Substitutions in a minibinder against a bacterial DUF985 domain-containing protein

Target, the DUF985 domain-containing protein: MTATDVIQALQLAPHPEGGWYREIYRSTDRVQRGSESRSATTAIYYLLEQGQLSRWHVVDADEIWHFYSGAPLELLAYDPESRQLNRHLLHAGTAEARPVGVIPSGVWQAARSLGEYSLVGCTVSPGFEFSGFKFTADLPDHRAHFVGELSQYAALL

Starting binder: GITEAEYRAIFARYQALAKRVDAMANAGLDGPDNPEYQKLFAEFMEVFKKNRDASRILMLQLEAQ

Predicted complex (target, then binder):
């Protein structure tokens, strides 16, 4: 099964960041975050082809990646407070890989497929809003991290 | 390259459009048959890509130092 077959079968559209997606759920339940009201949760299908990137970014909500099919997906997680970098290899459950990766709110993340394509689900709680998404290059202190702990992964900027 | 003023303008427009897209989605006005939303989202996608490219140019300047 090719990436094109999956894109067509799941009716995926181009994602503004790169890759292909479709929102499959947006809860009508609302949760409060201080003075802000948000959907309780959103979920998408997300597909990255070889050479496409989910570039270094941060979301203001918890994000859970669920591996569905294709090649392994490399999901990088970097906590700018602790300066701890973790690499998640998402694939069918094996000794070396797990199907689920959790990126807590405020943790920087990036991803790429390690083969022809990877299909995942992404669940965001509280629900995803574009106003809550930033590329790390938009953050005032980002440079120190990319000359330091993230230097080997600067290519995903 | 890109100037700091050009970057700030792109980022500000990105933020403004993002808020409008989110507001329509939260009001249930983000359907494929709503031409106002579809026009807004197309503008947003264009500016989102410009902001992504601007952010990347700034990070390449980091690598050059």
């Amino acid at each position: 099964m090719t990436a094109t077959d999956v894109i067509q079968a799941l009716q995926l559209a181009p994602h503004p960041e790169g890759g292909w997606y479709r929102e499959i759920y947006r809860s009508t339940d609302r949760v409060q975050r201080g003075s802000e009201s948000r959907s309780a949760t959103t979920a998408i299908y997300y597909l990255l082809e070889q050479g496409q990137l989910s570039r270094w970014h941060v979301v203001d909500a918890d994000e859970i990646w669920h591996f569905y099919s294709g090649a392994p997906l490399e999901l990088l997680a970097y906590d700018p407070e602790s300066r701890q970098l973790n690499r998640h290899l998402l694939h069918a459950g094996t000794a070396e890989a797990r199907p689920v990766g959790v990126i807590p709110s405020g943790v920087w993340q990036a991803a790429r497929s390690l083969g022809e394509y990877s299909l995942v689900g992404c669940t965001v709680s509280p629900g995803f809003e574009f106003s809550g998404f930033k590329f790390t290059a938009d953050l005032p202190d980002h440079r120190a991290h990319f000359v330091g702990e993230l230097s080997q992964y600067a290519a995903l900027l | 390259g890109i100037t700091e003023a050009e970057y700030r303008a792109i980022f500000a427009r990105y933020q403004a459009l993002a808020k409008r897209v989110d507001a329509m989605a939260n009001a249930g006005l983000d359907g494929p048959d709503n031409p106002e939303y579809q026009k807004l989202f197309a503008e947003f996608m264009e500016v989102f890509k410009k902001n992504r490219d601007a952010s990347r140019i700034l990070m390449l300047q980091l690598e050059a130092q």

All complex structures were predicted, and effects on binding were judged from computed assessments of their interfaces, not from measurements.

Variant 1. Glu46→Arg + Ile57→Leu changed two residues in the binder's second helix, neither in steady contact with the target. The pair was predicted to be harmless but no improvement, and the starting design remained the parent sequence. The new side chains also made no steady contact, which probably explains why even a charge reversal was tolerated.

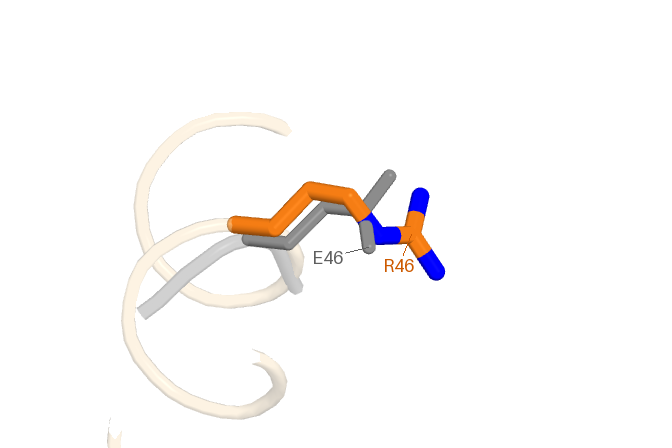
Glu46→Arg, with the old side chain gray and the new one orange; target residues, blue in the close-ups, are too distant to appear here. Throughout, dashed lines are the polar contacts of just the one model drawn; the discussion ignores those that don't recur across predictions.

Variant 2. Tyr7→Phe, in the first helix, removed a hydroxyl that hydrogen-bonded to target Asp138. The variant was a poorer predicted binder and was set aside. Phenylalanine still lay against Asp138, but a nonpolar ring presumably suited the carboxylate less well than a hydrogen-bond donor.

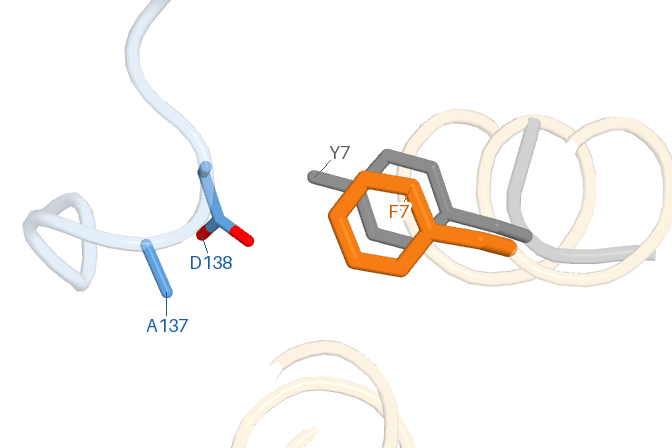
Tyr7→Phe beside target Ala137 and Asp138.

Variant 3. Ala18→His + Asn26→Leu + Lys49→Ala spanned both helices. Ala18 had rested against target Phe130 and Ser131, Asn26 had hydrogen-bonded to target Arg30 and Glu129, and Lys49 had no steady partner. The combination was predicted to impair binding severely and was dropped. No reliable complex was obtained; crowding at position 18 or lost hydrogen bonds at 26 could have been responsible.

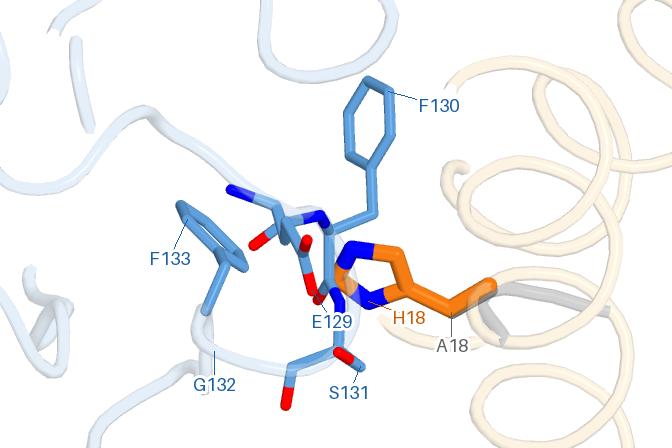
Ala18→His, overlaid on the parent's pose, near target Glu129, Phe130 and Ser131.

Variant 4. Arg52→Trp + Met59→Trp altered the second helix, where Arg52 lay against target Phe135 and the like-charged target Arg55, and Met59 touched target Leu157. The variant was inferior by the score and was not kept. Trp52 retained both neighbors and made a backbone hydrogen bond to Arg55, while Trp59 spread across target His142, Arg143, Phe146 and Leu157. Binder Ser55 traded contact with target Ala137 for a hydrogen bond to Arg55. These mostly added contacts did not explain the decline.

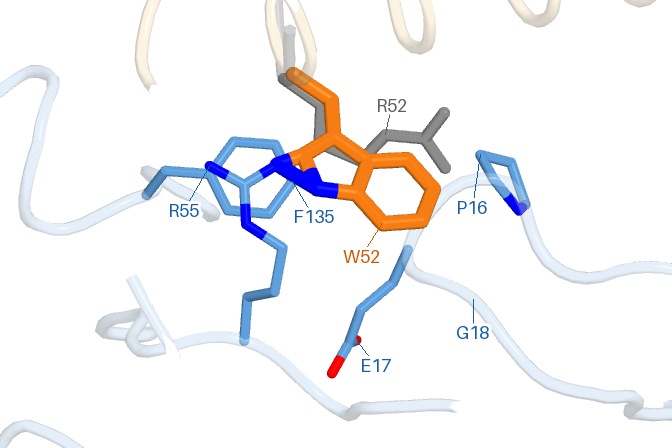
Arg52→Trp near target Glu17, Arg55 and Phe135.

Variant 5. Lys49→Gln + Ser55→Ala + Leu62→Gln all fell in the second helix. Lys49 had no steady contact, Ser55 touched target Ala137 and hydrogen-bonded to Asp138, and Leu62 only grazed target Arg143. The set was expected to enhance affinity and became the parent sequence. Gln49 brushed target His15 and Pro16, Ala55 kept Ala137 but lost the hydrogen bond, and Gln62 gained one to Arg143. An amide plausibly suited that arginine better than leucine, although no substitution was tested alone.

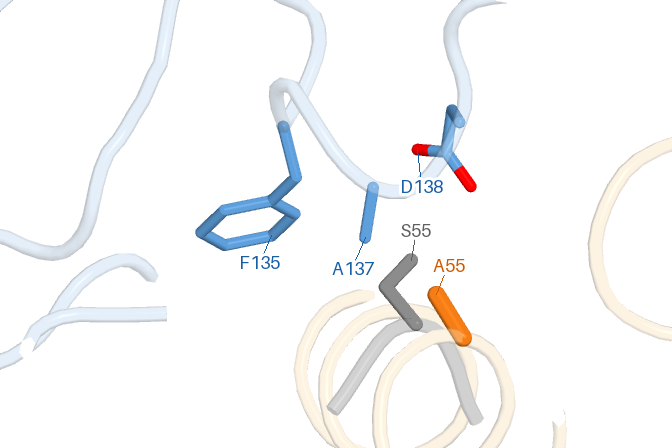
Ser55→Ala beside target Phe135, Ala137 and Asp138.

Variant 6. Ala18→Lys + Asn26→Asp + Phe41→Val involved the alanine against target Phe130 and Ser131, the asparagine bonded to target Arg26, Arg30 and Glu129, and a second-helix ring touching target Pro16 and Phe130. This was a far poorer predicted binder and was discarded. The model could not place it with confidence. Enlarging residue 18 while shrinking residue 41 may have spoiled the fit around Phe130.

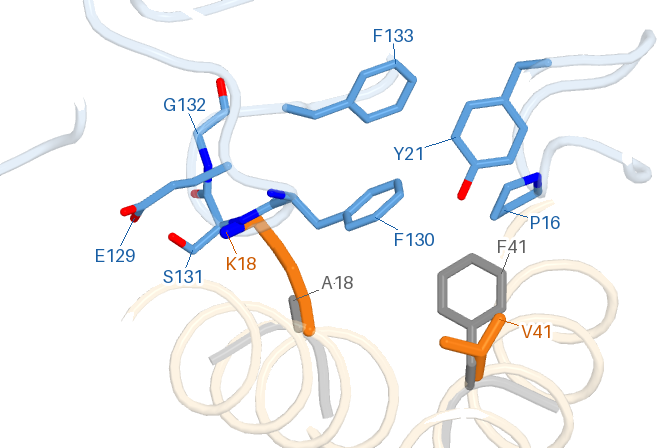
Ala18→Lys and Phe41→Val, overlaid on the parent's pose, near target Pro16, Phe130 and Ser131.

Variant 7. Arg56→Phe replaced a second-helix residue that, although close to the positive target Arg55, lay against target Leu157 and hydrogen-bonded to its backbone. The substitution was expected to reduce affinity sharply and was not retained. Phe56 made no steady contact, though binder Phe41 gained one with target Tyr21. Arginine's hold on Leu157, the end of the modelled target chain, apparently outweighed any repulsion.

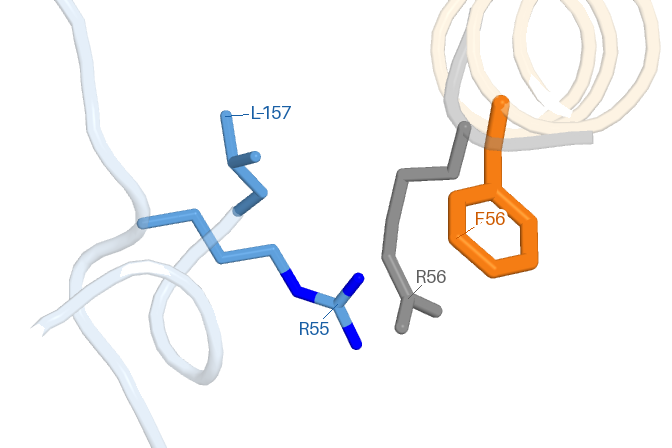
Arg56→Phe near target Arg55 and Leu157.

Variant 8. Glu63→Leu changed a residue near the end of the second helix that had only marginal contact with target Arg143. It was predicted to improve binding and was carried forward. Leu63 settled against target Phe146, a nonpolar pairing that likely accounted for the gain. Elsewhere in the binder, Tyr7 came to rest on target Ala137 and Asp138, Ala55 shifted from Ala137 to target Phe135, and Asn51 lost its hydrogen bond to Asp138.

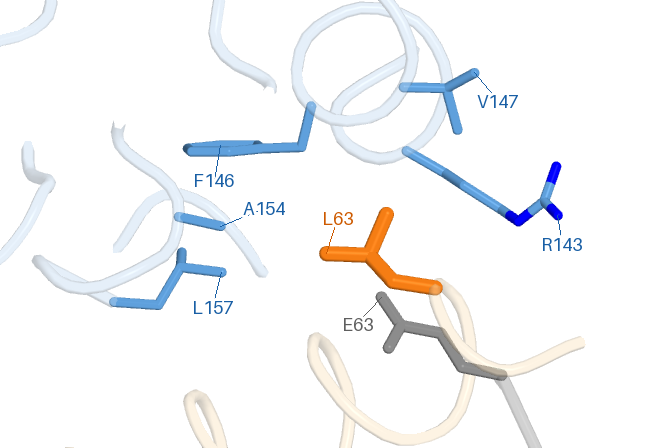
Glu63→Leu near target Arg143, Phe146 and Leu157.

Variant 9. Ala55→Met + Leu63→Gln replaced the residues touching target Phe135 and Phe146, respectively. The pair was predicted to be very harmful and was rejected. Met55 met target Ala137 instead, and Gln63 had no steady partner. Binder Gln62 regained a hydrogen bond to target Arg143, but Tyr7 lost its packing and Phe48 lost target Phe130. Besides the forfeited Phe146 contact, the longer methionine may have pushed the helices out of position.

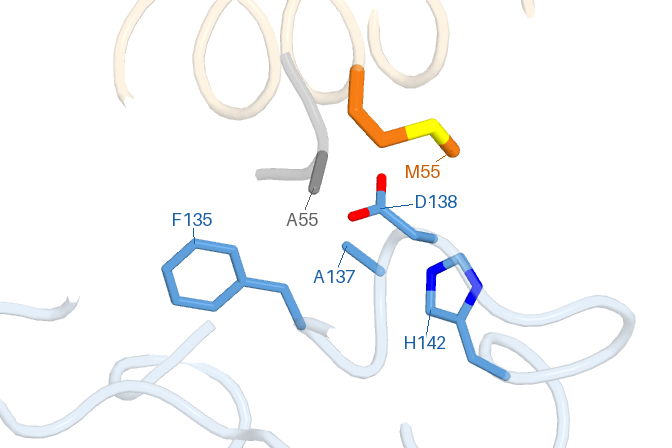
Ala55→Met among target Phe135, Ala137, Asp138 and His142.

Variant 10. Tyr7→His exchanged the ring that now touched target Ala137 and Asp138 and hydrogen-bonded to the latter. The variant was inferior by the score, so the parent sequence stood. His7 kept both interactions with Asp138 but not the Ala137 contact, and binder residues 51, 55, 59 and 62 changed their contacts. The shorter side chain may have reached the carboxylate only at the cost of shifting the second helix.

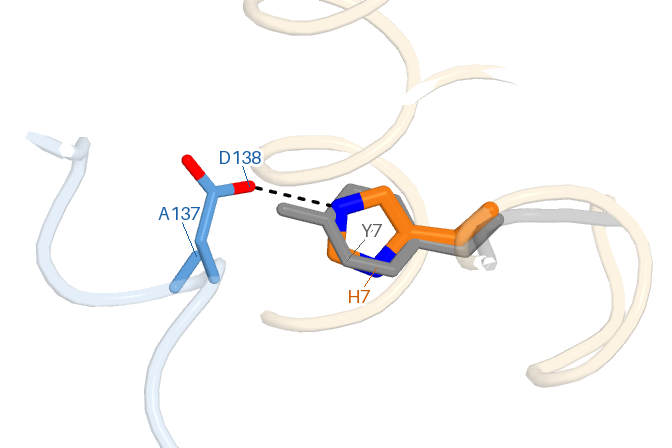
Tyr7→His beside target Ala137 and Asp138.

Variant 11. Leu60→Ser altered a second-helix residue that just reached target Leu157. It was predicted to impair binding and was not adopted. Ser60 made no steady contact. So light a contact hardly explained the result, and serine's lower helix propensity may have contributed.

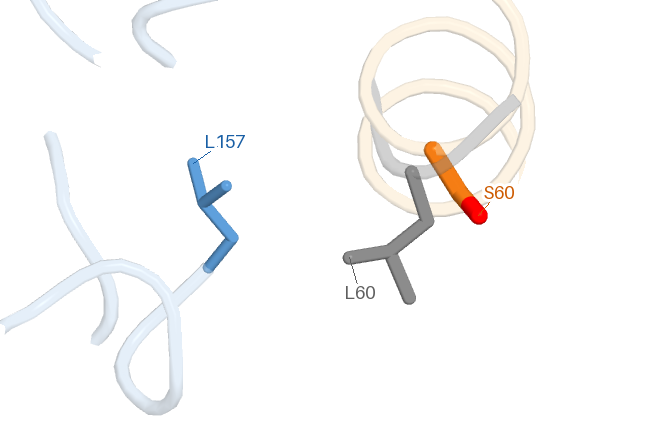
Leu60→Ser near target Leu157.

Variant 12. Phe41→Thr removed the ring lying against target Pro16 and Phe130. This was expected to reduce affinity, and phenylalanine was kept. Thr41 reached neither residue steadily, suggesting that this hydrophobic patch called for a large nonpolar side chain.

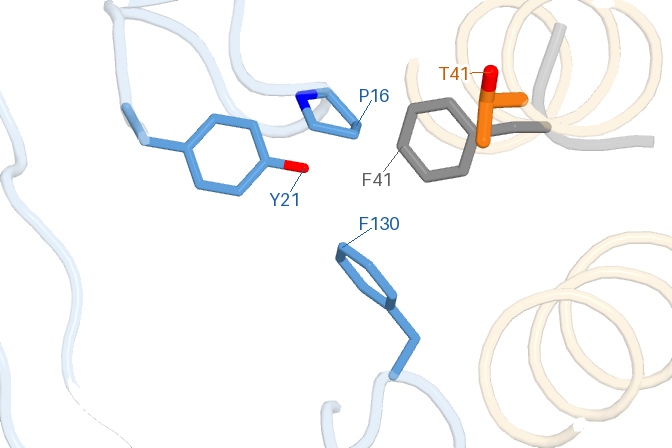
Phe41→Thr near target Pro16, Tyr21 and Phe130.

Variant 13. Tyr7→Phe was repeated in the current parent sequence, where tyrosine touched target Ala137 and both touched and hydrogen-bonded to Asp138. The variant was a much poorer predicted binder and was dropped. Phe7 only lay against Asp138, and binder Ala55 lost target Phe135. The hydroxyl may have mattered more than in variant 2 because binder residues 51 and 55 no longer bonded to Asp138.

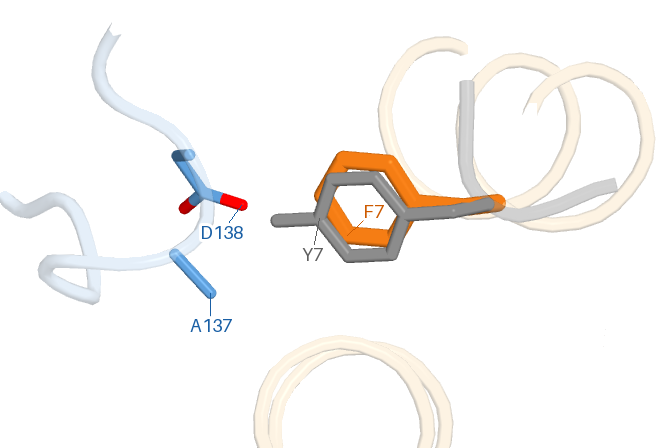
Tyr7→Phe in the updated parent, beside target Ala137 and Asp138.

Variant 14. Tyr7→Arg put a positive charge in place of the same ring at target Ala137 and Asp138. It was predicted to be harmful and was set aside. Arg7 formed a salt bridge with Asp138 but lost the ring's packing. Taken together, the replacements suggested that this site favored tyrosine's combination of reach, aromatic surface and hydroxyl.

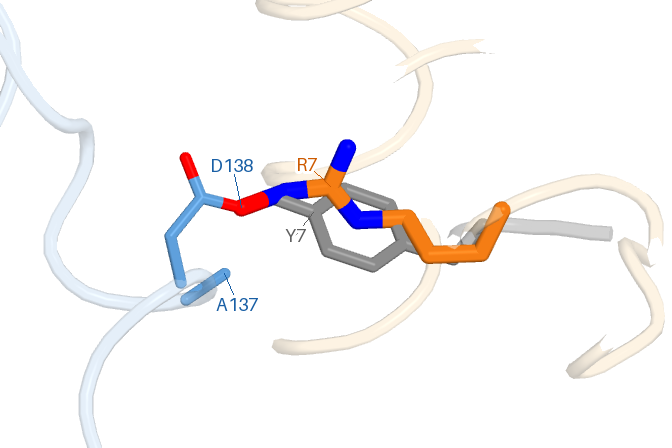
Tyr7→Arg beside target Ala137 and Asp138.

Variant 15. Phe44→Tyr + Arg52→Glu modified the second helix, where Phe44 touched target Phe130 and Arg52 lay against target Arg55 and Phe135. The variant was far inferior by the score and was discarded. Glu52 made a salt bridge with Arg55 and Tyr44 added target Pro16, but binder Phe48 lost Phe130 and binder Tyr14 lost its bond to that residue's backbone. Disturbance around Phe130 possibly outweighed the new charge pair, though either substitution could have caused it.

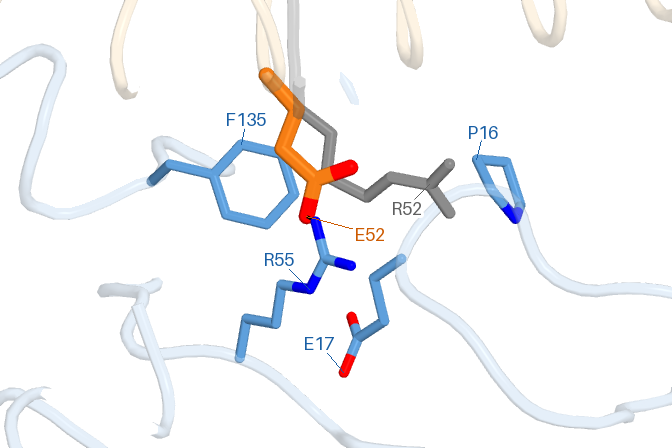
Arg52→Glu near target Glu17, Arg55 and Phe135.

Variant 16. Asp22→Asn + Asn26→Asp + Arg56→Glu changed three polar contacts. Asp22, in the first helix beside the like-charged target Glu129, had hydrogen-bonded to the backbone of target Phe130 and Ser131 and to the Ser131 side chain. Asn26 had bonded to target Arg30 and Glu129, and Arg56 to the Leu157 backbone. The set was predicted to impair binding greatly and was rejected. No trustworthy binding mode emerged. Losing Arg56 had already been costly, and asparagine may have accepted the backbone hydrogen bonds less well than aspartate.

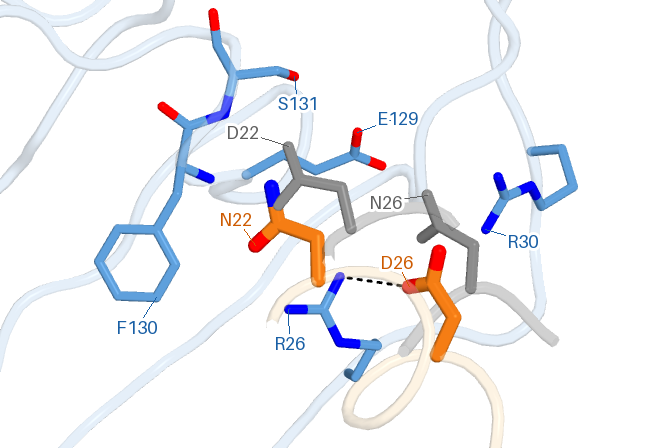
Asp22→Asn and Asn26→Asp near target Arg30, Glu129, Phe130 and Ser131.

Variant 17. Phe48→Lys + Arg56→Tyr + Leu63→Ile ran along the second helix. Phe48 had nestled among target Pro16, Glu17, Phe130, Phe133 and Phe135, while Arg56 held target Leu157 and Leu63 touched target Phe146. A large drop in affinity was expected, and the variant was not kept. Its position on the target was uncertain. Burying a charge among aromatic rings was a plausible cause, as was the loss of Arg56.

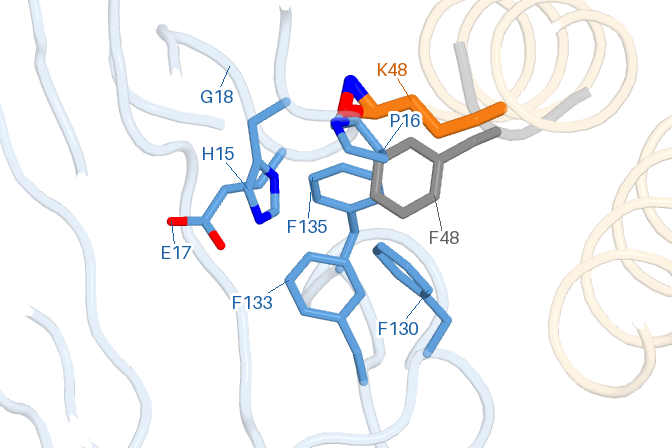
Phe48→Lys among target Pro16, Glu17, Phe130, Phe133 and Phe135.

Variant 18. Phe44→Leu + Asn51→Tyr replaced a ring against target Phe130 and a second-helix asparagine that scarcely reached target Phe135. The variant was a better predicted binder and became the parent sequence. Leu44 kept Phe130, which binder Tyr14 and Met45 now also lay against, although Tyr14 lost a backbone bond to target Phe133 and Tyr7 lost target Ala137. Tyr51 packed against target Phe135 and Asp138 and hydrogen-bonded to both, to Phe135 through the backbone. Its ring and hydroxyl seemed well matched to this mixed surface, but the two substitutions were not separated.

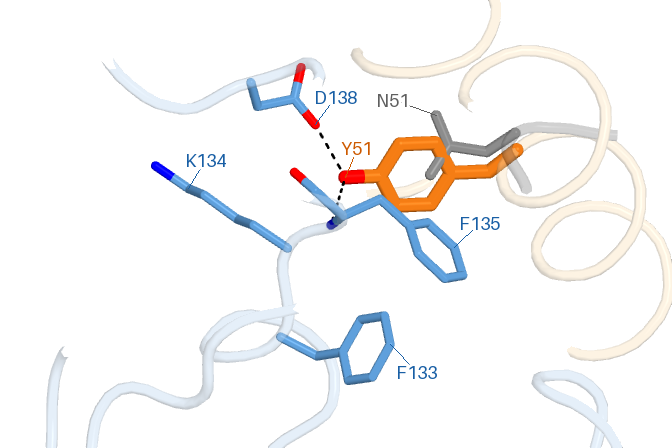
Asn51→Tyr near target Phe133, Phe135 and Asp138.

Variant 19. Asn26→Asp charged the first-helix residue that touched target Arg30 and hydrogen-bonded to it and to Glu129. Predicted binding was essentially unchanged, and asparagine was retained. Asp26 formed a salt bridge with Arg30 but sat near the negative Glu129, so attraction and repulsion may have cancelled. This suggested that the other substitutions drove the declines in variants 6 and 16.

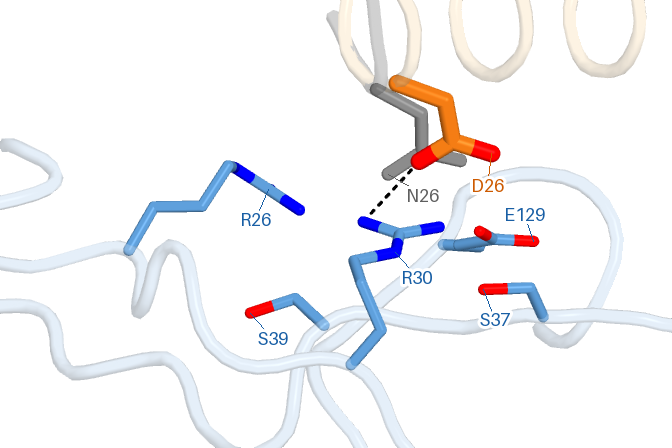
Asn26→Asp near target Arg26, Arg30 and Glu129.

The best design was variant 18, which carried Lys49→Gln + Ser55→Ala + Leu62→Gln + Glu63→Leu + Phe44→Leu + Asn51→Tyr. It had a confidently modelled interface and was a far better predicted binder than the starting design.

Final binder: GITEAEYRAIFARYQALAKRVDAMANAGLDGPDNPEYQKLFAELMEVFQKYRDAARILMLQQLAQ

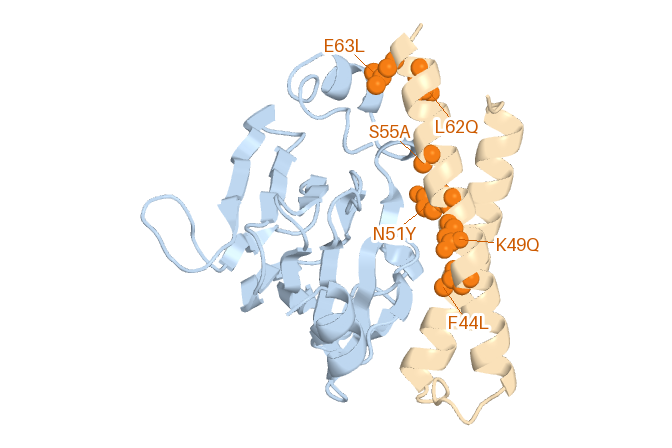
The final complex, with the target pale blue, the binder pale orange and the side chains that differ from the start as orange spheres.

Overall, the predictions favored close nonpolar packing around target Phe130 and its neighbors Pro16, Phe133 and Phe135. The binder supplied this with phenylalanines at 41 and 48, leucine at 44 and alanine at 18, supported by Tyr14, Val21 and Met45, which were never varied. Asp22 bonded to the backbone of the same target segment, and position 26 accepted asparagine or aspartate. Target Asp138 was best served by tyrosine at binder position 7, joined in the best design by Tyr51 and a small residue at 55. Toward the binder's C-terminus, the predictions favored Arg56 and Leu60 near target Leu157, glutamine at 62 by target His142 and Arg143, and leucine at 63 against target Phe146.

The predictions argued against replacing Tyr7 or Arg56 and against small polar residues at 41 or 60. Larger residues at 18 or 55, lysine at 48 and tryptophans at 52 and 59 were also disfavored, although only in combinations. None of the new salt bridges came with better predicted binding, so nearby like charges were a poor reason to replace a residue that already packed or hydrogen-bonded well.